Interviewer: The target is a lipocalin from Rhodobacterales.

Target sequence: MHKPCTSRTPPVHRRSAALAGLLLLFAGCGGFGEAPGYRDPEAPIAATTRFEPAEFAGTYYVVAAFVAEGQAPHALPVTYAWDSASENFDVGGGPGAPEARFAPLEVIKPGRLRPVGRSGVEDEIWVLWTDADYRTVVISDRAGSFGQILDRNPGGSPDRIAAARDILDWYGFDLSKLEMAK

Starting binder: DDVDEIFDRFLELLEKYAGGDEERREKVRRYARIMEEVKDRVSPAMVRRLRRARRRLERLDEDGDLSAERLFLRMDFIVEPLIDYVEEEEEDE

Modelled complex:
């Protein structure tokens, strides 16, 4: 009698993709899938009710973001292109901007954007704040697994970044995990 | 550090920085009404958040880094939505 889930690893071969997939399935059998977040789940959070899609639209740079230890915010511009006929944002940017995976985003309530084809509140992208002229924007998901400070300028503005950091702190984000660009 | 003390301190700062600006004085009156509405409904978690906000504003004021623009911007996030926050928490009960 031998154990079919043995920890014995096969010799080094070019077929590791199938074996890695099998090992990942076994690693997923633990039963506790707590995804670490950057936000206190007991803290209140709300999307901005002052949200105008045409004003939010345009190109931003990520001037700060919650990222995994040892990483930095990406440097690519991100464009939110508003289409009033479909009431969706197309999301793109320079080649390879990861936010392009969100497109298309429908506006389901002021400041609450949902990727088309998704239905859960935890799949939504929330605009938490903008300054009066939509130069600086704070976005996240509700759970706080994602969060960014955006600005029309790559360097941002010290005063607007300070306000954005205060807003993130107010919504329960752990600012010690917020990385500034560069 | 009860909520009444925190709200009194917010109002002190708001009065100091509003000065003679009538639009800002109207906002102070609006914020005061919101504070009075929610003071007995604020959860312990919200009190901790409000206390942190107060301490940060006091530090900015002491350092000479607070302005009317900075204060009123932050109050629009801290105070203006408080009724909505409290109502959302009560619905989750």
């Amino acid at each position: 009698m031998h154990k079919p889930c043995t920890s014995r690893t096969p010799p080094v071969h070019r077929r590791s993709a199938a074996l890695a997939g099998l090992l990942l399935l076994f690693a997923g059998c633990g039963g506790f899938g707590e995804a670490p977040g950057y936000r206190d789940p007991e803290a209140p959070i709300a999307a901005t009710t002052r949200f105008e899609p045409a004003e939010f639209a345009g190109t931003y740079y990520v001037v700060a973001a919650f990222v995994a230890e040892g990483q930095a915010p990406h440097a690519l511009p991100v464009t939110y292109a508003w289409d009033s006929a479909s009431e969706n944002f197309d999301v793109g940017g320079g080649p390879g901007a990861p936010e392009a995976r969100f497109a298309p985003l429908e506006v389901i309530k002021p400041g609450r954007l949902r990727p088309v084809g998704r239905s859960g509140v935890e799949d939504e992208i929330w605009v938490l704040w903008t300054d009066a002229d939509y130069r600086t924007v704070v976005i996240s998901d509700r759970a706080g697994s994602f969060g960014q400070i955006l600005d029309r300028n790559p360097g941002g503005s010290p005063d607007r970044i300070a306000a954005a950091r205060d807003i993130l702190d107010w919504y329960g984000f752990d600012l010690s995990k917020l990385e500034m660009a560069k | 550090d009860d909520v009444d003390e925190i709200f009194d301190r917010f109002l002190e700062l708001l009065e100091k920085y509003a000065g003679g600006d009538e639009e800002r004085r109207e906002k102070v009156r609006r914020y005061a009404r919101i504070m009075e509405e929610v003071k007995d409904r604020v959860s312990p978690a919200m009190v901790r958040r409000l206390r942190r906000a107060r301490r940060r504003l006091e530090r900015l004021d002491e350092d000479g880094d607070l302005s009317a623009e900075r204060l009123f911007l932050r109050m629009d996030f801290i105070v203006e939505p408080l009724i909505d926050y409290v109502e959302e928490e009560e619905e989750d009960e």

Designer: Every structure and binding effect here is computed, not measured.

Interviewer: Is predicted binding diminished in the L73H/E88T candidate?

Designer: No, it is about level, so the starting design remains the reference. On binder helix 4, His73 keeps leucine's contact with target Trp129 and adds a hydrogen bond to the target's Ala163 backbone. Position 88 hardly participates either way. Losses at binder Arg56 and Tyr85 may offset the new bond.

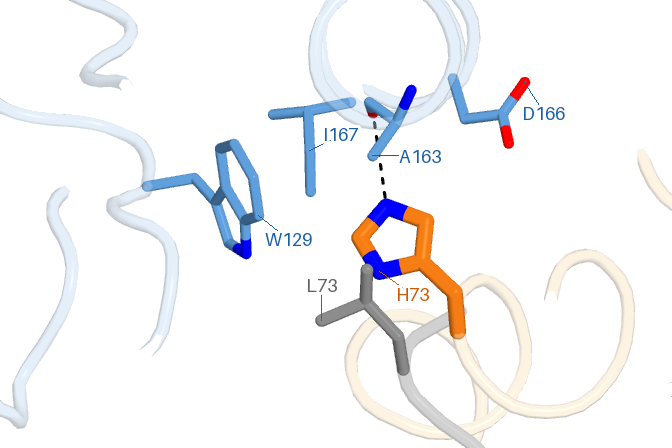
L73H near target Trp129, Ala163, Asp166 and Ile167, with the old side chain gray, the new orange and target residues blue. Here and below, any dashes link polar atoms that lie close in one sampled model; the description keeps to bonds found in a majority of the models.

Interviewer: I only have budget for predicted improvements. Does I78A/Y85F qualify?

Designer: It doesn't; modelled binding falls, and no reliable pose emerges. Alanine shortens a side chain that rests against target Trp170, while phenylalanine lacks the hydroxyl Tyr85 uses to bond with target Tyr171. Either could matter.

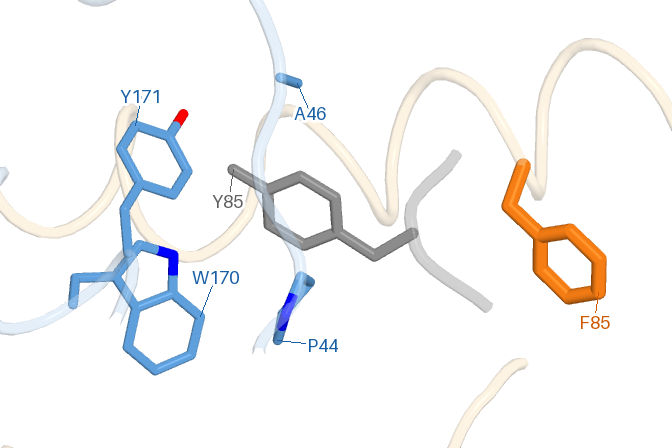
Y85F overlaid on the earlier pose, beside target Pro44, Ala46, Trp170 and Tyr171.

Interviewer: What does M46G/R52Q do to the strength of the complex?

Designer: It is predicted to weaken it, with the binder's placement uncertain. In the reference's helix 3, Met46 covers target Pro44 and Trp170, and Arg52 pairs with target Asp169. The mutations remove that nonpolar surface and that charge, and glycine may also loosen the helix.

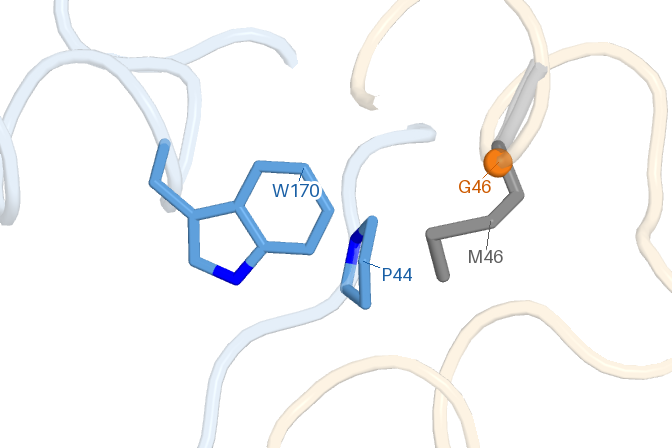
M46G superimposed on the earlier pose, near target Pro44 and Trp170.

Interviewer: What happens to binding with L73M/I78L?

Designer: It is expected to drop, and the pose is unresolved. Leu73 and Ile78 lie against target Trp129 and Trp170, respectively. Both replacements stay hydrophobic, so shape may matter at one or both sites.

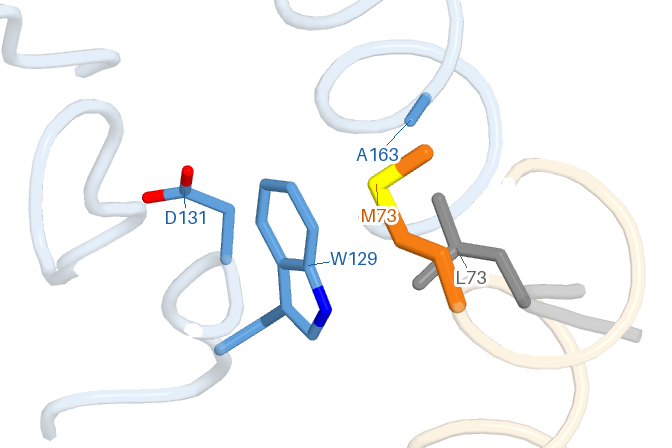
L73M with target Trp129, Asp131 and Ala163.

Interviewer: Briefly, how does R49L/R70M fare against the reference?

Designer: Worse in the prediction, with no dependable pose. Binder Arg49 pairs with target Asp40 and touches Ala43 and Trp170, whereas Arg70 only grazes target Ala162. Both replacements are nonpolar, but their effects can't be separated.

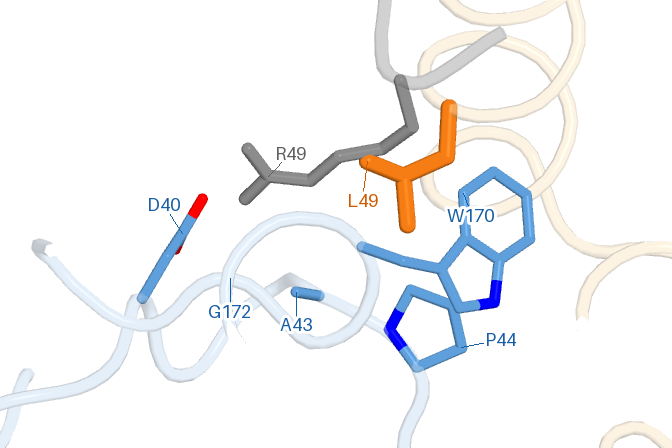
R49L among target Asp40, Ala43, Pro44, Trp170 and Gly172.

Interviewer: Does R49Q/P81N diminish binding?

Designer: No, predicted binding is greatly enhanced, and this becomes the reference. Gln49 gives up the Asp40 salt bridge, but meets target Pro44 and Trp170 and hydrogen-bonds to the latter's backbone. Where Pro81 had no stable contact, asparagine touches Trp170 and bonds to target Tyr171. Removing proline may also steady helix 4.

The binder shifts, bringing its Ser67 and Glu69 to target Asp159 and its Arg70 against Ala162, while its Tyr85 loses hold of Trp170 and the bond to Tyr171. Neither mutation can take sole credit.

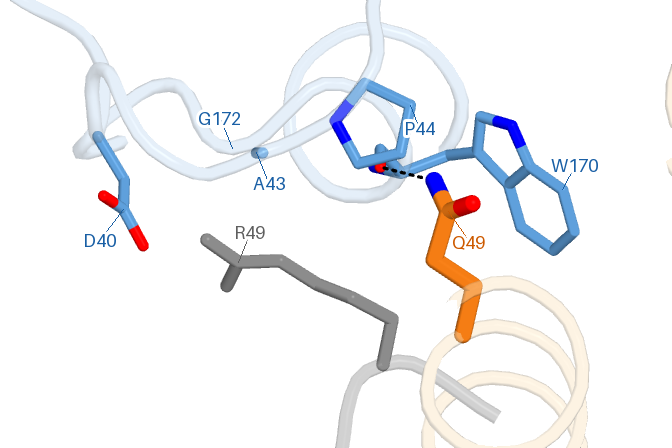
R49Q beside target Asp40, Ala43, Pro44, Trp170 and Gly172.

Interviewer: Would R56I/E80Q earn a place in my budget?

Designer: It would; computed binding rises, and both mutations carry forward. Arg56 loses its salt bridges to target Asp166 and Asp169, with isoleucine just brushing the latter. Glu80 bonded to target Thr48 and Arg50, while glutamine only skims Thr49 and Arg50. These losses don't explain the gain.

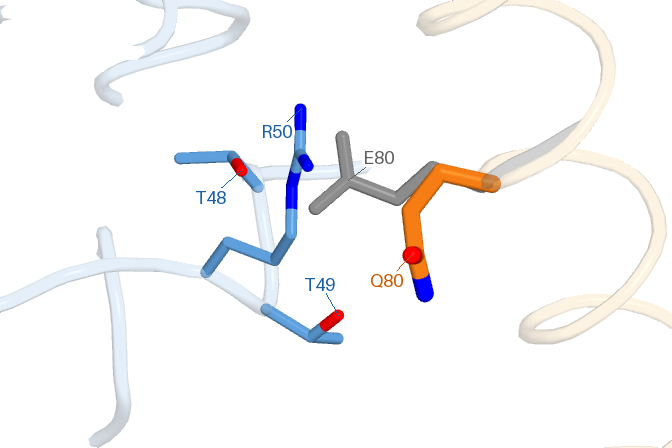
E80Q near target Thr48, Thr49 and Arg50.

Interviewer: How does E69K/Y85F affect the complex's strength?

Designer: It weakens it sharply in the model. Lys69 lies against target Asp159, as glutamate did, and Phe85 reaches target Pro44, where tyrosine now has no steady contact. Nothing there accounts for the drop.

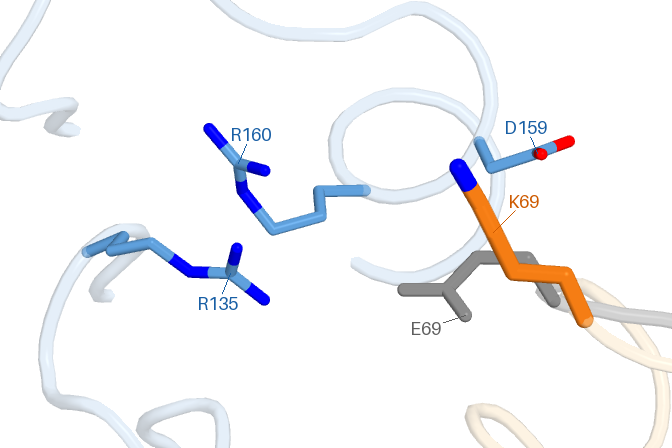
E69K with target Arg135, Asp159 and Arg160.

Interviewer: Where does binding go with N81P/D84N?

Designer: Far down, by prediction, and the pose becomes unreliable. Proline can't make Asn81's hydrogen bonds to target Trp170 and Tyr171, and may distort the helix. Binder Asp84, which bonds to target Thr49, loses its charge at the same time.

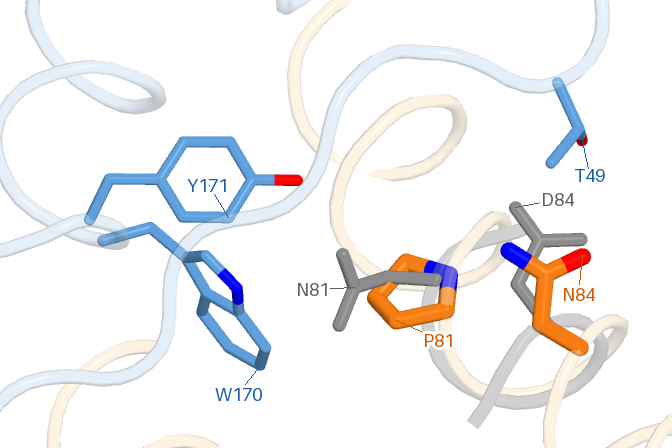
N81P/D84N overlaid on the earlier pose, with target Thr49, Trp170 and Tyr171.

Interviewer: How does A53L/R70Y compare with the reference?

Designer: About equally in the model, so it isn't kept. Leu53 touches target Trp170, as alanine did. Tyr70 trades arginine's salt bridge with target Asp166 for a hydrogen bond, and spreads across Asp159, Ala162 and Ala163. Other contacts appear, but binder Gln49 leaves Pro44 and Asn81 stops leaning on Trp170, so the changes may cancel.

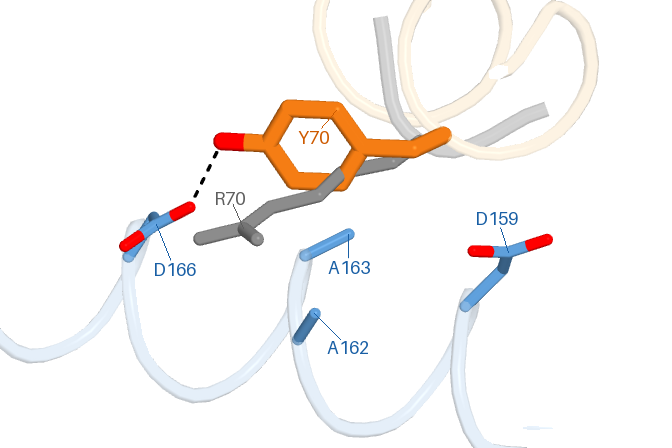
R70Y against target Asp159, Ala162, Ala163 and Asp166.

Interviewer: Is binding reduced in E69R/F77H?

Designer: Yes, the predicted loss is large, with no trustworthy pose. The reference's Phe77 nestles among target Trp129, Ile167, Trp170 and Tyr171, a hydrophobic patch that probably suits the smaller, polar histidine poorly. The charge reversal beside target Asp159 could contribute too.

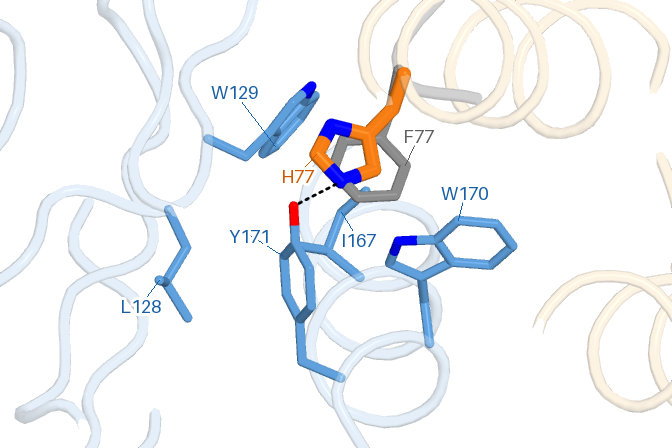
F77H among target Leu128, Trp129, Ile167, Trp170 and Tyr171.

Interviewer: Does R70L/Q80K qualify for my budget?

Designer: No, expected binding falls steeply. Leu70 touches target Asp159, Ala162 and Ala163 but can't bond to Asp166, as arginine and tyrosine do. Lys80 puts a positive charge near target Arg50, probably causing repulsion. Binder Asn81 also loses its bond to Tyr171.

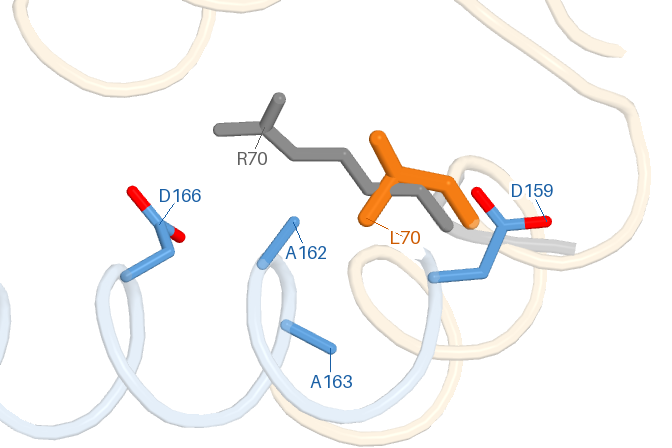
R70L beside target Asp159, Ala162, Ala163 and Asp166.

Interviewer: What does L50V/E69H do to the complex?

Designer: It is predicted to weaken it greatly, leaving the pose in doubt. Binder Leu50 rests on target Trp170, which the shorter valine may struggle to reach, and valine favors helices less. Histidine's effect in place of Glu69, next to target Asp159, is unclear.

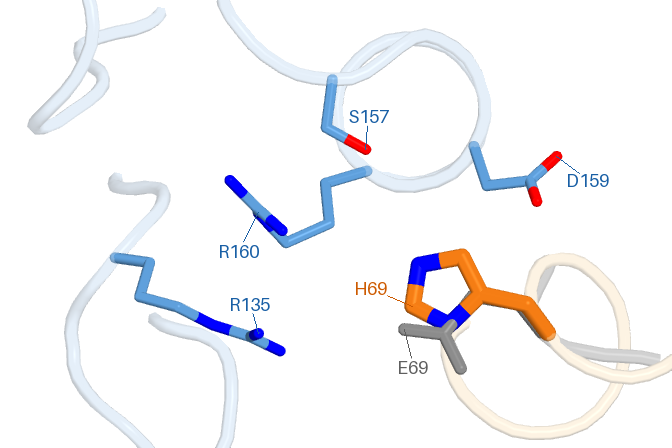
E69H superimposed on the earlier pose, near target Arg135, Ser157, Asp159 and Arg160.

Interviewer: What happens to binding in Q49V/F77Y?

Designer: It is expected to plunge, and the binder has no convincing placement. Valine lacks the amide Gln49 uses to bond with target Trp170's backbone. Tyr77 adds a hydroxyl that the hydrophobic patch may not accommodate.

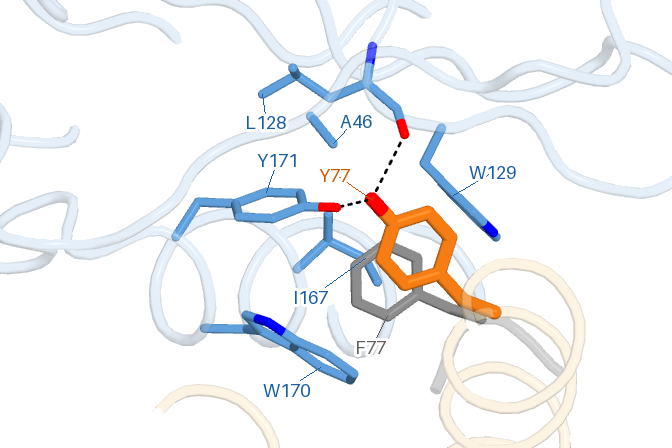
F77Y with target Ala46, Leu128, Trp129, Ile167, Trp170 and Tyr171.

Interviewer: And how does Q49V/D76E fare?

Designer: Far worse, as modelled. Val49 still touches target Trp170 but loses the backbone bond and Pro44. Glu76 keeps aspartate's charge yet loses its salt bridge to target Arg50, suggesting that length matters. Both Val49 candidates fall heavily, though each carries a second mutation.

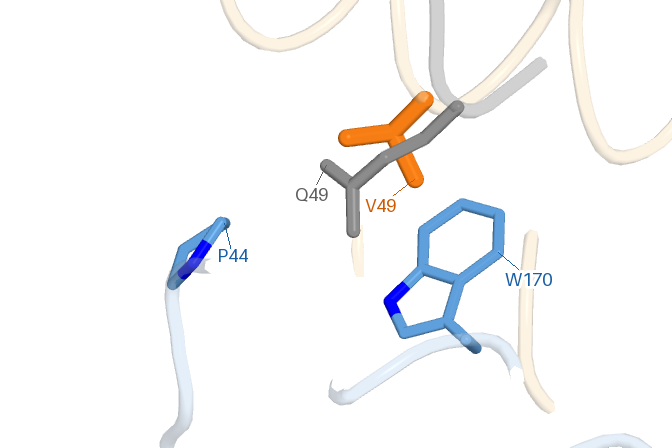
Q49V near target Pro44 and Trp170.

Interviewer: Is binding diminished with E69K/R74V/D92A?

Designer: No, it is predicted to improve, and all three mutations enter the reference. Val74 keeps arginine's contact with target Asp166 and adds Ala163, perhaps fitting that helix more snugly. Lys69 stays against target Asp159, and position 92 has no lasting contact either way. E69K also appeared in a much poorer candidate, so its own effect is unsettled.

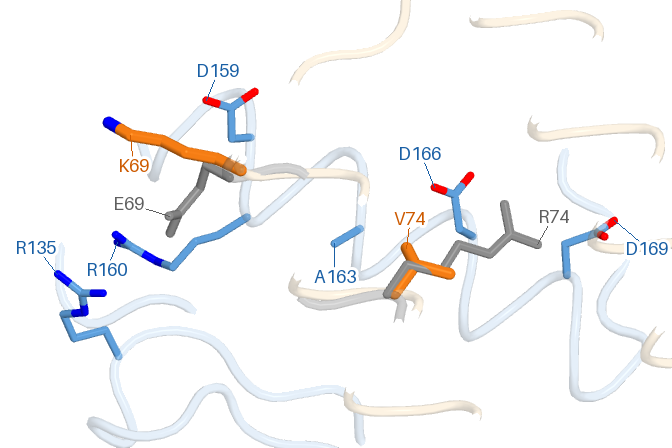
R74V and E69K with target Arg135, Asp159, Arg160, Ala163, Asp166 and Asp169.

Interviewer: Should my budget cover L50W/D84N?

Designer: No, computed binding drops a long way. Trp50 still meets target Trp170, and Asn84 preserves the hydrogen bond to target Thr49. Binder Leu73 gains target Asp159, but Met46 loses Trp170, possibly crowded out by the larger ring. The lost charge at 84 may matter as well.

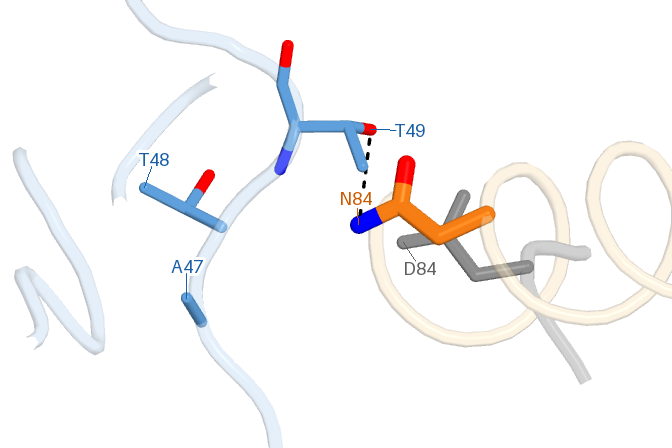
D84N beside target Ala47, Thr48 and Thr49.

Interviewer: What does I56R/V74R/N81L do to the complex's strength?

Designer: It weakens it, by prediction. Arg56 regains a salt bridge to target Asp169, and binder Arg52 bonds to that residue's backbone. Arg74 touches target Asp166 and Trp170 but leaves Ala163. Leu81 keeps contact with Trp170 while forfeiting asparagine's two hydrogen bonds, a plausible cost.

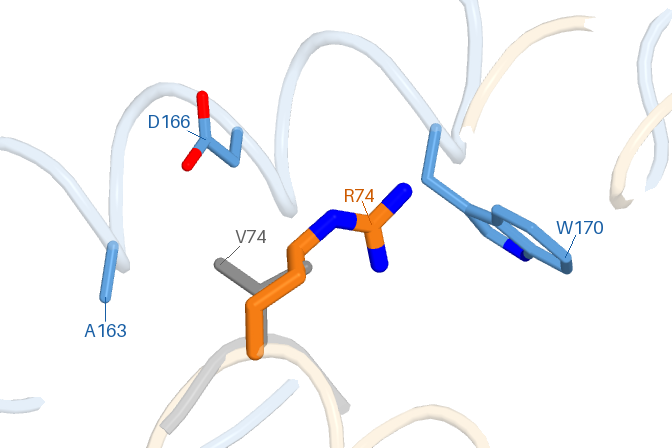
V74R with target Ala163, Asp166 and Trp170.

Interviewer: Which design is best overall?

Designer: The one carrying R49Q/R56I/E69K/R74V/E80Q/P81N/D92A. It is predicted to bind far better than the start, with a confidently modelled interface.

Its sequence: DDVDEIFDRFLELLEKYAGGDEERREKVRRYARIMEEVKDRVSPAMVRQLRRARRILERLDEDGDLSAKRLFLVMDFIVQNLIDYVEEEEEAE

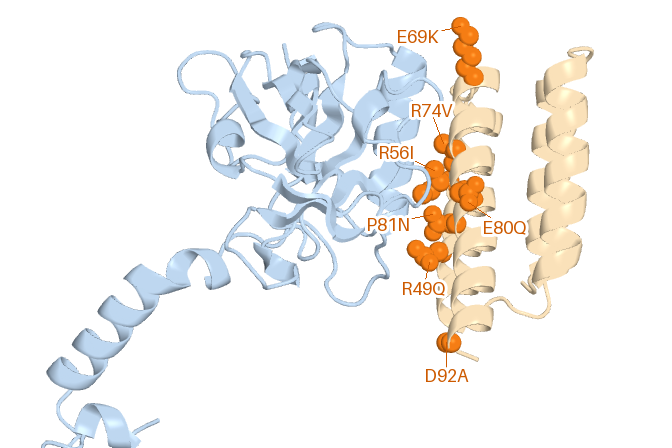
The final complex, with the target pale blue, the binder pale orange and side chains changed from the start as orange spheres.

Interviewer: What does this target want from a binder?

Designer: The predictions favor a nonpolar cradle for target Trp170, built from binder Met46, Leu50, Ala53, Phe77 and Ile78. Phe77 also reaches target Trp129, Ile167 and Tyr171, while binder Leu73 and Val74 cover target Ala163. Neutral amides at binder positions 49 and 81 supply hydrogen bonds to Trp170 and, from 81, Tyr171.

Around that core, the favored design pairs binder Arg52, Arg70 and Asp76 with target Asp169, Asp166 and Arg50, and bonds binder Ser67 and Asp84 to target Asp159 and Thr49. More salt bridges aren't automatically better.

The predictions discourage nonpolar replacements at binder positions 49 and 81, polar rings at 77, resizing Leu50 and a positive charge facing target Arg50. Since every candidate combines mutations, these single-position preferences remain inferences.